A histidine sits on a helix of the DUF1059 domain-containing protein from Salegentibacter, offering a ring that can both pack and hydrogen-bond. Around it lie hydrophobic side chains, a lysine and the edge of a strand. This is the target site for a 126-residue nanobody.

Target sequence: MKVYHCRDAGFECKLEIHGDDKEEILRLAEIHALKVHGQEPSDQMREDMERLVRNEKHSPADDVKMNQ

Starting nanobody: QVQLQESGGGLVQAGGSLTLSCAVSGLTFSNYNMGWFRQAPGKEREFVAAINSRGSITYYTDSVKGRFTISRDNAKNTVFLQMNSLKPEDTAVYYCAAGDARYDPDDLMLGNADYWGQGTQVTVSS

The two are predicted to dock like this:
């Protein structure tokens, strides 16, 4: 599971986008930036967004199962 | 006759949890993005969370960061909001909303929903 935070891209925006597919998240982040923030897509914006997509942590309970 | 019926609201102490449900009828549920909004007294309705029709993408507002989880069960025509670590600031009427999945969930986030539920009250006491 991956996450993108719109505020990390420099927008005054509270949106988080979550999913398993980084490319789908990036497509939606670009659409959101255009529709909500009026920012036309650019290669630089895409590069910045790619660096901002992060992996979500899995539950600590999953790690504990290994003590069996 | 499309109906969105919220349930699961109530009074809970700060730090507690609630699960909201929204049962949907009168539409092909798998063709809709689903979302949750809330409205506190004297405030504008605000976006909380959305989930696309397939359940592969979720949107959240950052004030619920890590505390709320949206999910859906397409076999039961139901969308859920799991609310953990509740705060008095989460007190509001919570509304379920549906938007056509031919549009991205962004339209729903902006409040451009085709259908709205009646709301369920969530009250978090300190």
């Amino acid at each position: 599971m991956k996450v993108y935070h719109c505020r990390d891209a420099g927008f005054e925006c509270k949106l988080e986008i979550h999913g398993d597919d980084k490319e789908e998240i990036l497509r939606l982040a670009e659409i959101h930036a255009l529709k909500v923030h009026g920012q036309e897509p650019s290669d630089q914006m895409r590069e910045d967004m790619e660096r901002l997509v992060r992996n979500e942590k899995h539950s600590p309970a999953d790690d504990v199962k290994m003590n069996q | 006759q499309v109906q969105l019926q919220e349930s699961g609201g109530g009074l809970v102490q700060a730090g507690g949890s609630l699960t909201l449900s929204c049962a949907v009828s009168g539409l092909t549920f798998s063709n809709y993005n689903m979302g949750w909004f809330r409205q506190a007294p004297g405030k504008e309705r605000e976006f909380v969370a959305a989930i696309n029709s397939r359940g592969s993408i979720t949107y959240y507002t950052d004030s619920v960061k890590g505390r709320f989880t949206i999910s859906r069960d397409n076999a039961k025509n139901t969308v859920f909001l799991q609310m953990n670590s509740l705060k008095p600031e989460d007190t509001a009427v919570y509304y379920c909303a549906a938007g056509d999945a031919r549009y991205d969930p962004d339209d729903l986030m902006l409040g451009n929903a085709d259908y709205w539920g009646q709301g369920t009250q969530v009250t978090v006491s300190s």

All structures and binding effects here are model predictions, not experimental findings. Residues are numbered sequentially along each chain, without an antibody numbering scheme.

At the start, the binder's CDR2 loop and adjoining framework run along the target's strand, while CDR3 meets the helix around that histidine, His32. Each variant is compared with its parent, the best design so far.

## Ile57 to Leu

The binder's Ile57, in CDR2, rests against target Glu24 and Leu28. Swap in Leu and the nanobody ends up a weaker binder in the prediction, so Ile stays. No reliable pose emerges. The two side chains are the same size, which suggests that the position of the branch matters.

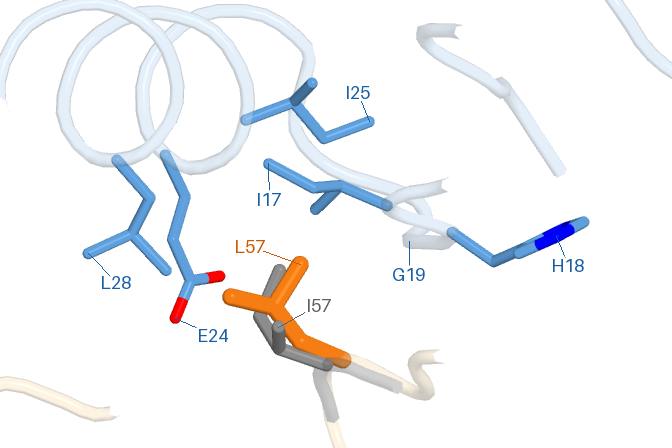
Ile57 to Leu, with the old side chain gray, the new one orange and target residues, including Glu24 and Leu28, blue. Only one of the repeated predictions is pictured each time, with dashes for its possible hydrogen bonds; some don't hold up in repeat predictions, and the text doesn't count them.

## Asp106 to Gly

In CDR3, Asp106 lies against target His32 and hydrogen-bonds to it. Swapping in Gly is predicted to leave a weaker binder, and the mutation is dropped. The complex cannot be modelled with confidence, but Gly has no side chain to offer the histidine and may also loosen the loop.

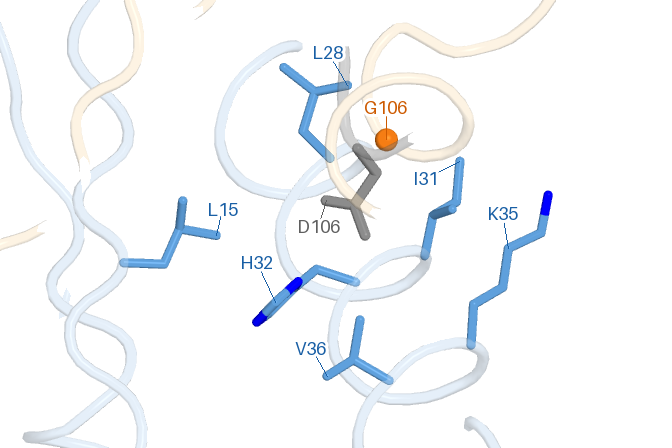
Asp106 to Gly, shown with target Leu28, Ile31 and His32.

## Asp106 to Asn

Asn replaces the same partner of target His32 with a neutral amide of similar shape. As far as predicted binding goes, the mutation is beneficial, and this variant becomes the parent.

Asn106 keeps the His32 contacts and adds a hydrogen bond to the backbone of target Leu28. That is a likely source of the gain, since an amide can donate a hydrogen bond where a carboxylate cannot. Elsewhere, binder Ile57 gains contact with target Ile17, and binder Asp104 moves its salt bridge from target Arg27 to Lys35.

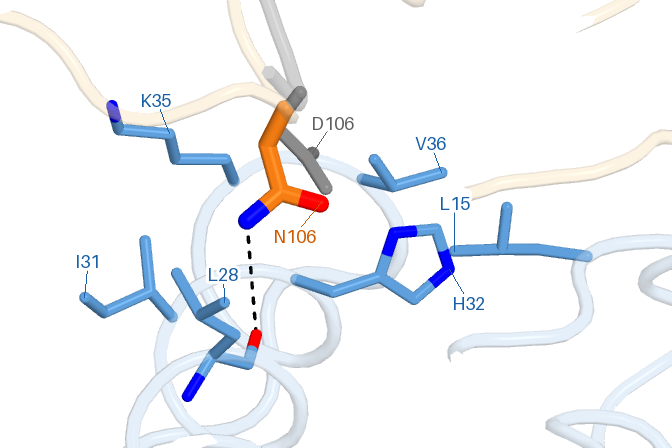
Asp106 to Asn, shown with target Leu28, His32 and Lys35.

## Asn106 to Lys

The parent's Asn106, which links target His32 and the Leu28 backbone, now becomes Lys. This variant shows sharply reduced binding in the model, so Asn remains. There is no dependable pose, but a long, positive side chain probably fits poorly here, close to the target's own Lys35.

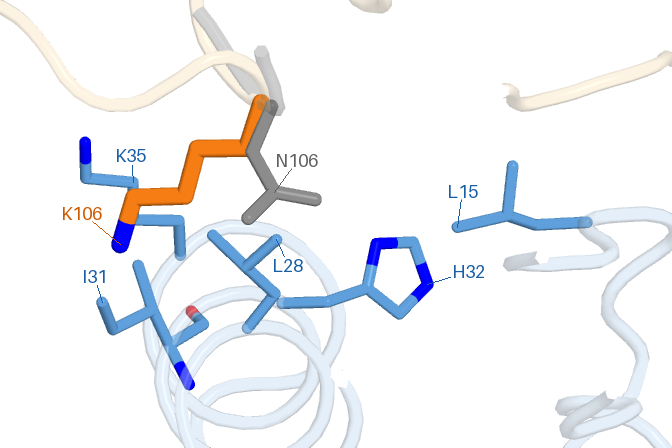
Asn106 to Lys, laid onto the parent's pose, with target Leu28, His32 and Lys35.

## Asp107 to Glu

Next door, binder Asp107 forms a salt bridge with target Lys35. Here is the call for Glu: predicted binding is far down, and Asp is kept. The model settles on no trustworthy arrangement. With the charge unchanged, the extra methylene is the likely problem, perhaps because it misplaces the carboxylate.

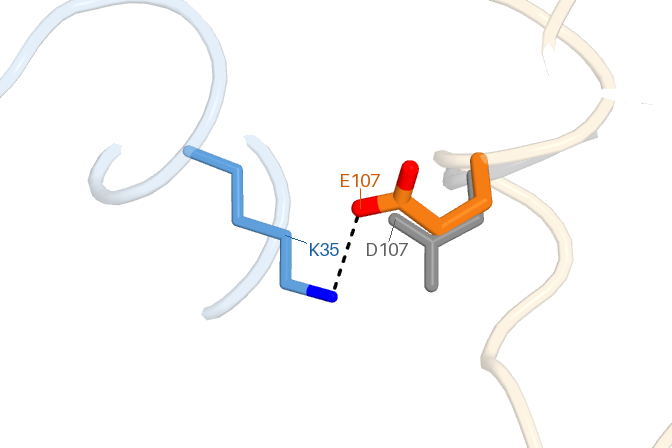
Asp107 to Glu, shown with target Lys35.

## Thr58 to Arg

Thr58 in CDR2 hydrogen-bonds to target His18, backbone to backbone. Grafting Arg onto the parent here improves its predicted grip, and the mutation is carried forward alongside Asn106. Arg58 makes the same backbone bond and nothing new, so the contacts do not explain the gain.

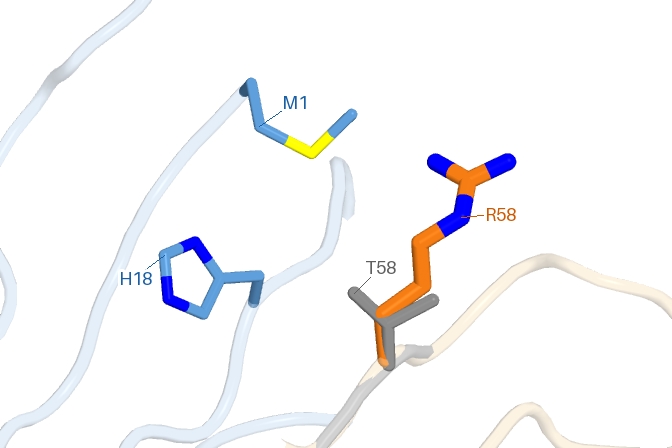
Thr58 to Arg, shown with target Met1 and His18.

## Tyr59 to Leu

The binder's Tyr59, also in CDR2, covers Leu15 and Ile17 on the target's strand. Swap in Leu and the modelled binder ends up far weaker, so the parent stands. Leu59 still touches both residues. Presumably a smaller, branched side chain cannot cover them as a broad, flat ring does.

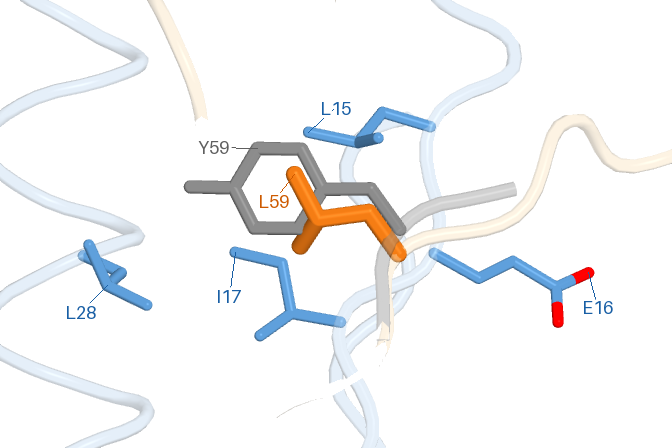
Tyr59 to Leu, shown with target Leu15 and Ile17.

## Ile57 to Leu in the current parent

With Arg58 and Asn106 in place, binder Ile57 nestles among target Ile17, Glu24, Ile25 and Leu28. Swapping in Leu is now expected to leave a much weaker binder, and Ile stays. Again the pose is uncertain. A loss in both backgrounds suggests that this spot between strand and helix suits Ile's branch close to the backbone.

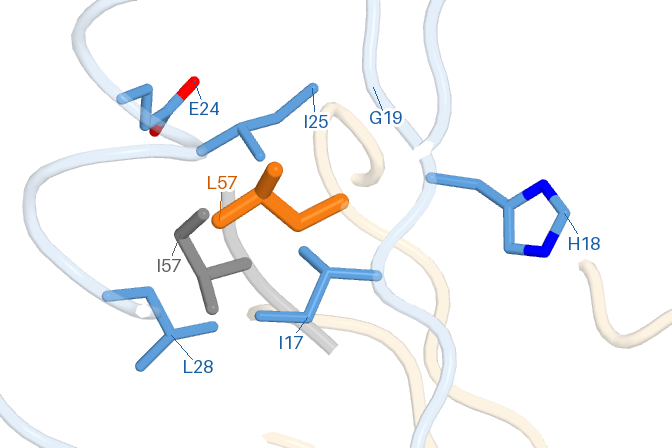
Ile57 to Leu, shown with target Ile17, Glu24, Ile25 and Leu28.

## Tyr59 to Asp

This mutation trades the binder's ring over target Leu15 and Ile17 for a short acid. For predicted binding it is severely detrimental, and it is not kept. No convincing pose results. Asp likely gives up the packing while also paying to bury a charge against hydrophobic side chains.

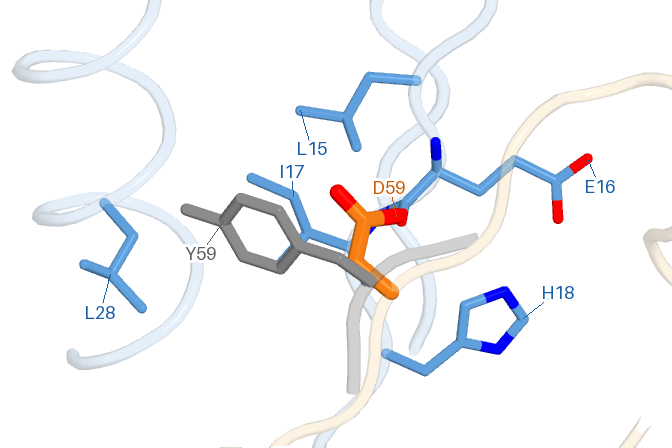
Tyr59 to Asp, laid onto the parent's pose, with target Leu15, Glu16 and Ile17.

## Ser56 to Asn

Ser56 in CDR2 hydrogen-bonds to target Glu24. The Asn variant shows essentially unchanged binding in the model, so the parent keeps Ser. Asn56 reaches target Asp20 as well as Glu24, but binder Ile57 loses touch with target Ile17 and Ile25. The added hydrogen bonding and lost packing may cancel out.

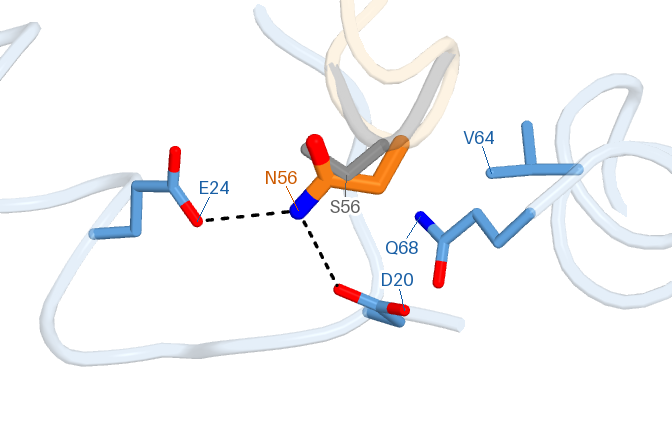
Ser56 to Asn, with the parent laid onto the new pose, beside target Asp20 and Glu24.

## Leu110 to Met

Leu110 in CDR3 leans on target Val36. The call for Met is that predicted binding is about flat, and Leu stays. Met110 touches target Lys35 as well as Val36, and binder Lys65 no longer sits near the like charge of target Arg7. Neither change brings a clear benefit, so either hydrophobic side chain seems adequate.

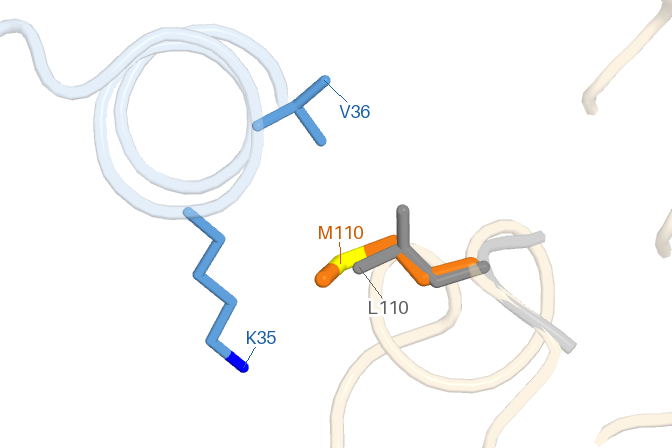
Leu110 to Met, shown with target Lys35 and Val36.

## Tyr59 to Met

Met offers a flexible hydrophobic chain where binder Tyr59 meets target Leu15 and Ile17. Grafting it onto the parent greatly loosens the predicted grip, so Tyr is retained. Met59 reaches the same partners, as Leu did, which suggests that hydrophobic contact alone cannot replace the ring.

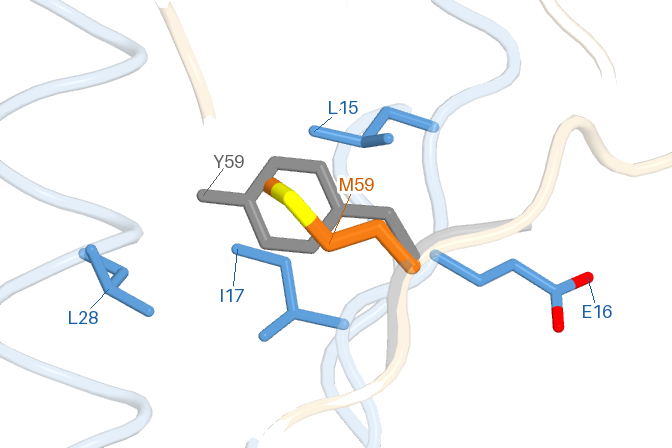
Tyr59 to Met, shown with target Leu15 and Ile17.

## Met109 to Tyr

Met109 in CDR3 sits against target Leu15 and His32. Swap in Tyr and the nanobody ends up a stronger binder in the prediction, making this the new parent. Tyr109 keeps both contacts and extends to target Val36. Its rigid ring probably fills the space between strand and helix more completely.

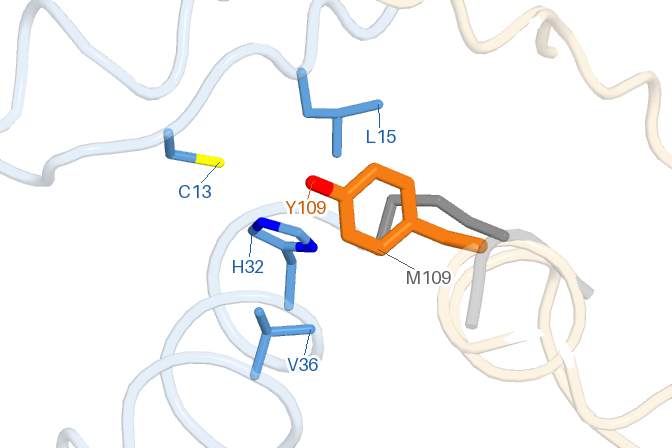
Met109 to Tyr, shown with target Cys13, Leu15, His32 and Val36.

## Tyr59 to Thr

Thr is common in strands and carries a hydroxyl, as does the binder's Tyr59 over target Leu15 and Ile17. Swapping it in is predicted to leave a far weaker binder, so the parent is unchanged.

Thr59 still contacts both residues, but the surroundings shift. Binder Phe47 meets target Leu15, and binder Pro105 takes the place of Ile57 against target Leu28. These adjustments apparently cannot make up for the missing ring.

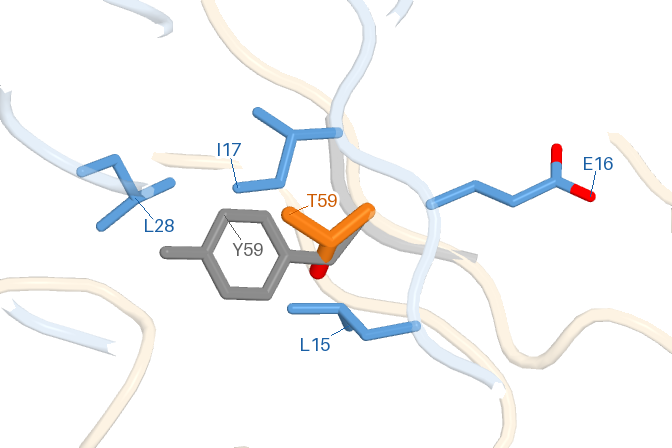
Tyr59 to Thr, shown with target Leu15, Ile17 and Leu28.

## Asp104 to Asn

Asp104 in CDR3 rests on target Leu28 and forms a salt bridge with Lys35. As far as computed binding goes, Asn is detrimental, and Asp stays. The packing survives but the salt bridge is gone, which likely explains the loss. The same mutation helps at position 106, where the acid has no salt bridge to lose.

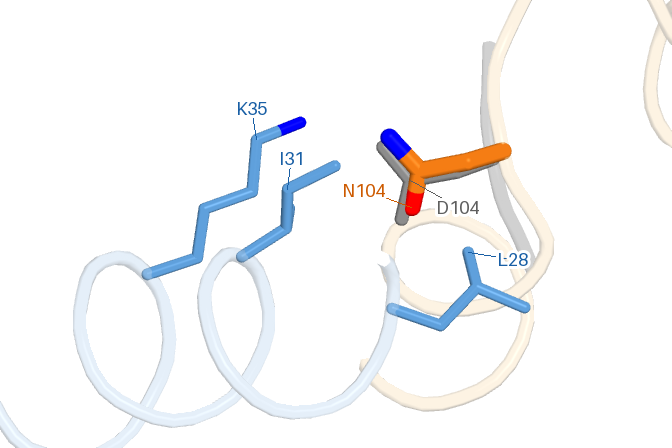
Asp104 to Asn, shown with target Leu28, Ile31 and Lys35.

## Asn106 to Gln

Binder Asn106 hydrogen-bonds to target His32 and the Leu28 backbone, and Gln carries the same amide one carbon farther out. This variant shows greatly reduced binding in the model and is set aside.

Gln106 keeps the His32 contacts and touches target Ile31, but loses the backbone bond. Binder Asp104 regains its salt bridge to target Arg27, while in CDR2, Ser56 lets go of target Glu24 and Ile57 of target Ile17 and Ile25. The extra length seems to disturb the fit well beyond its own position.

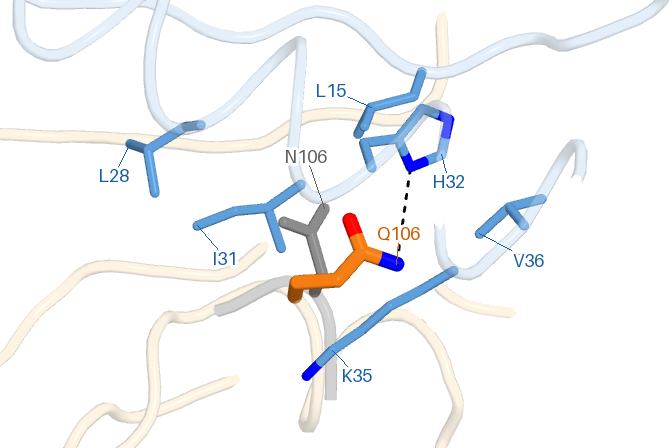
Asn106 to Gln, shown with target Leu28, Ile31 and His32.

## Tyr59 to Val

Val puts a compact hydrophobic group where binder Tyr59 covers target Leu15 and Ile17. Here the call is that predicted binding is far down, and Tyr stays. The model finds no reliable pose. Like the other replacements at this position, Val probably offers too little surface to stand in for the ring.

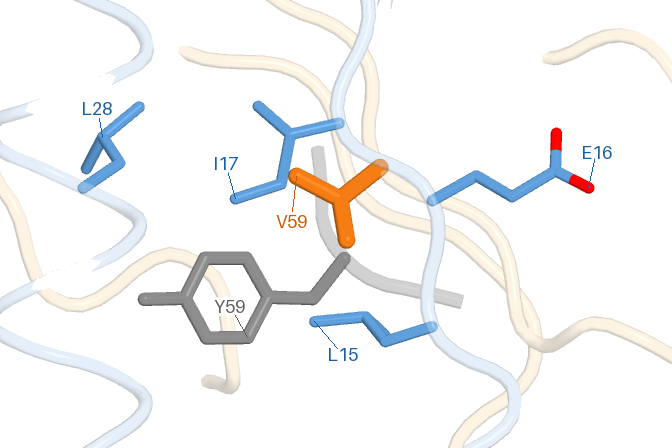
Tyr59 to Val, shown with target Leu15 and Ile17.

## What this target wants

The best design combines Thr58 to Arg, Asp106 to Asn and Met109 to Tyr. It is predicted to bind far better than the starting nanobody, and its interface is modelled with confidence.

Final nanobody: QVQLQESGGGLVQAGGSLTLSCAVSGLTFSNYNMGWFRQAPGKEREFVAAINSRGSIRYYTDSVKGRFTISRDNAKNTVFLQMNSLKPEDTAVYYCAAGDARYDPNDLYLGNADYWGQGTQVTVSS

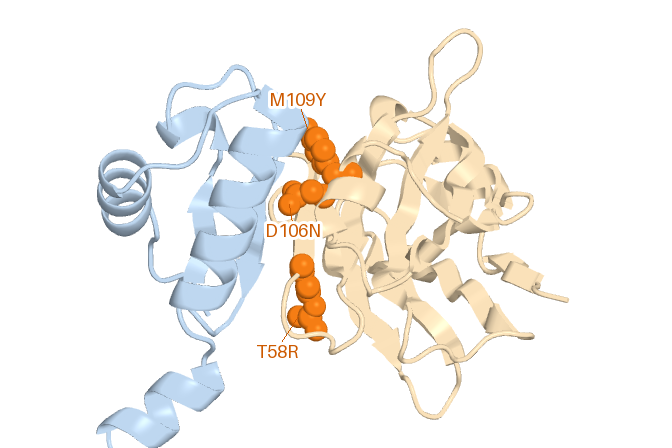
The final complex, with the target pale blue, the binder pale orange and the mutated Arg58, Asn106 and Tyr109 side chains as orange spheres.

Along the target's strand, the predictions favor backbone pairing, with binder Arg58, Tyr60 and Asp62 bonding to target His18, Glu16 and the adjoining Lys14. Arg is preferred to Thr at 58, for reasons that remain unclear. Beside this pairing, Ile57 fits between strand and helix, and Tyr59 covers target Leu15 and Ile17. Tyr beats every replacement tried there, though none is aromatic. Polar contacts surround this core, from binder Arg54 and Ser56 to target Glu24 and from binder Asp62 to target Arg7.

Along the helix, the predictions favor a short, neutral amide at binder position 106, able to reach both target His32 and the Leu28 backbone. They also favor Asp at 104 and 107 facing target Lys35, and a Tyr ring at 109 spanning target Leu15, His32 and Val36. There is some latitude at 56, for Ser or Asn, and at 110, for Leu or Met.

The changes to avoid in the binder are a smaller, nonaromatic residue at 59, Gly or Lys at 106, and loss of the charge at 104. Mutations that look conservative deserve equal caution: Ile57 to Leu, Asn106 to Gln and Asp107 to Glu all preserve the chemistry, yet all cost predicted binding, so side-chain length and branching appear to matter here too.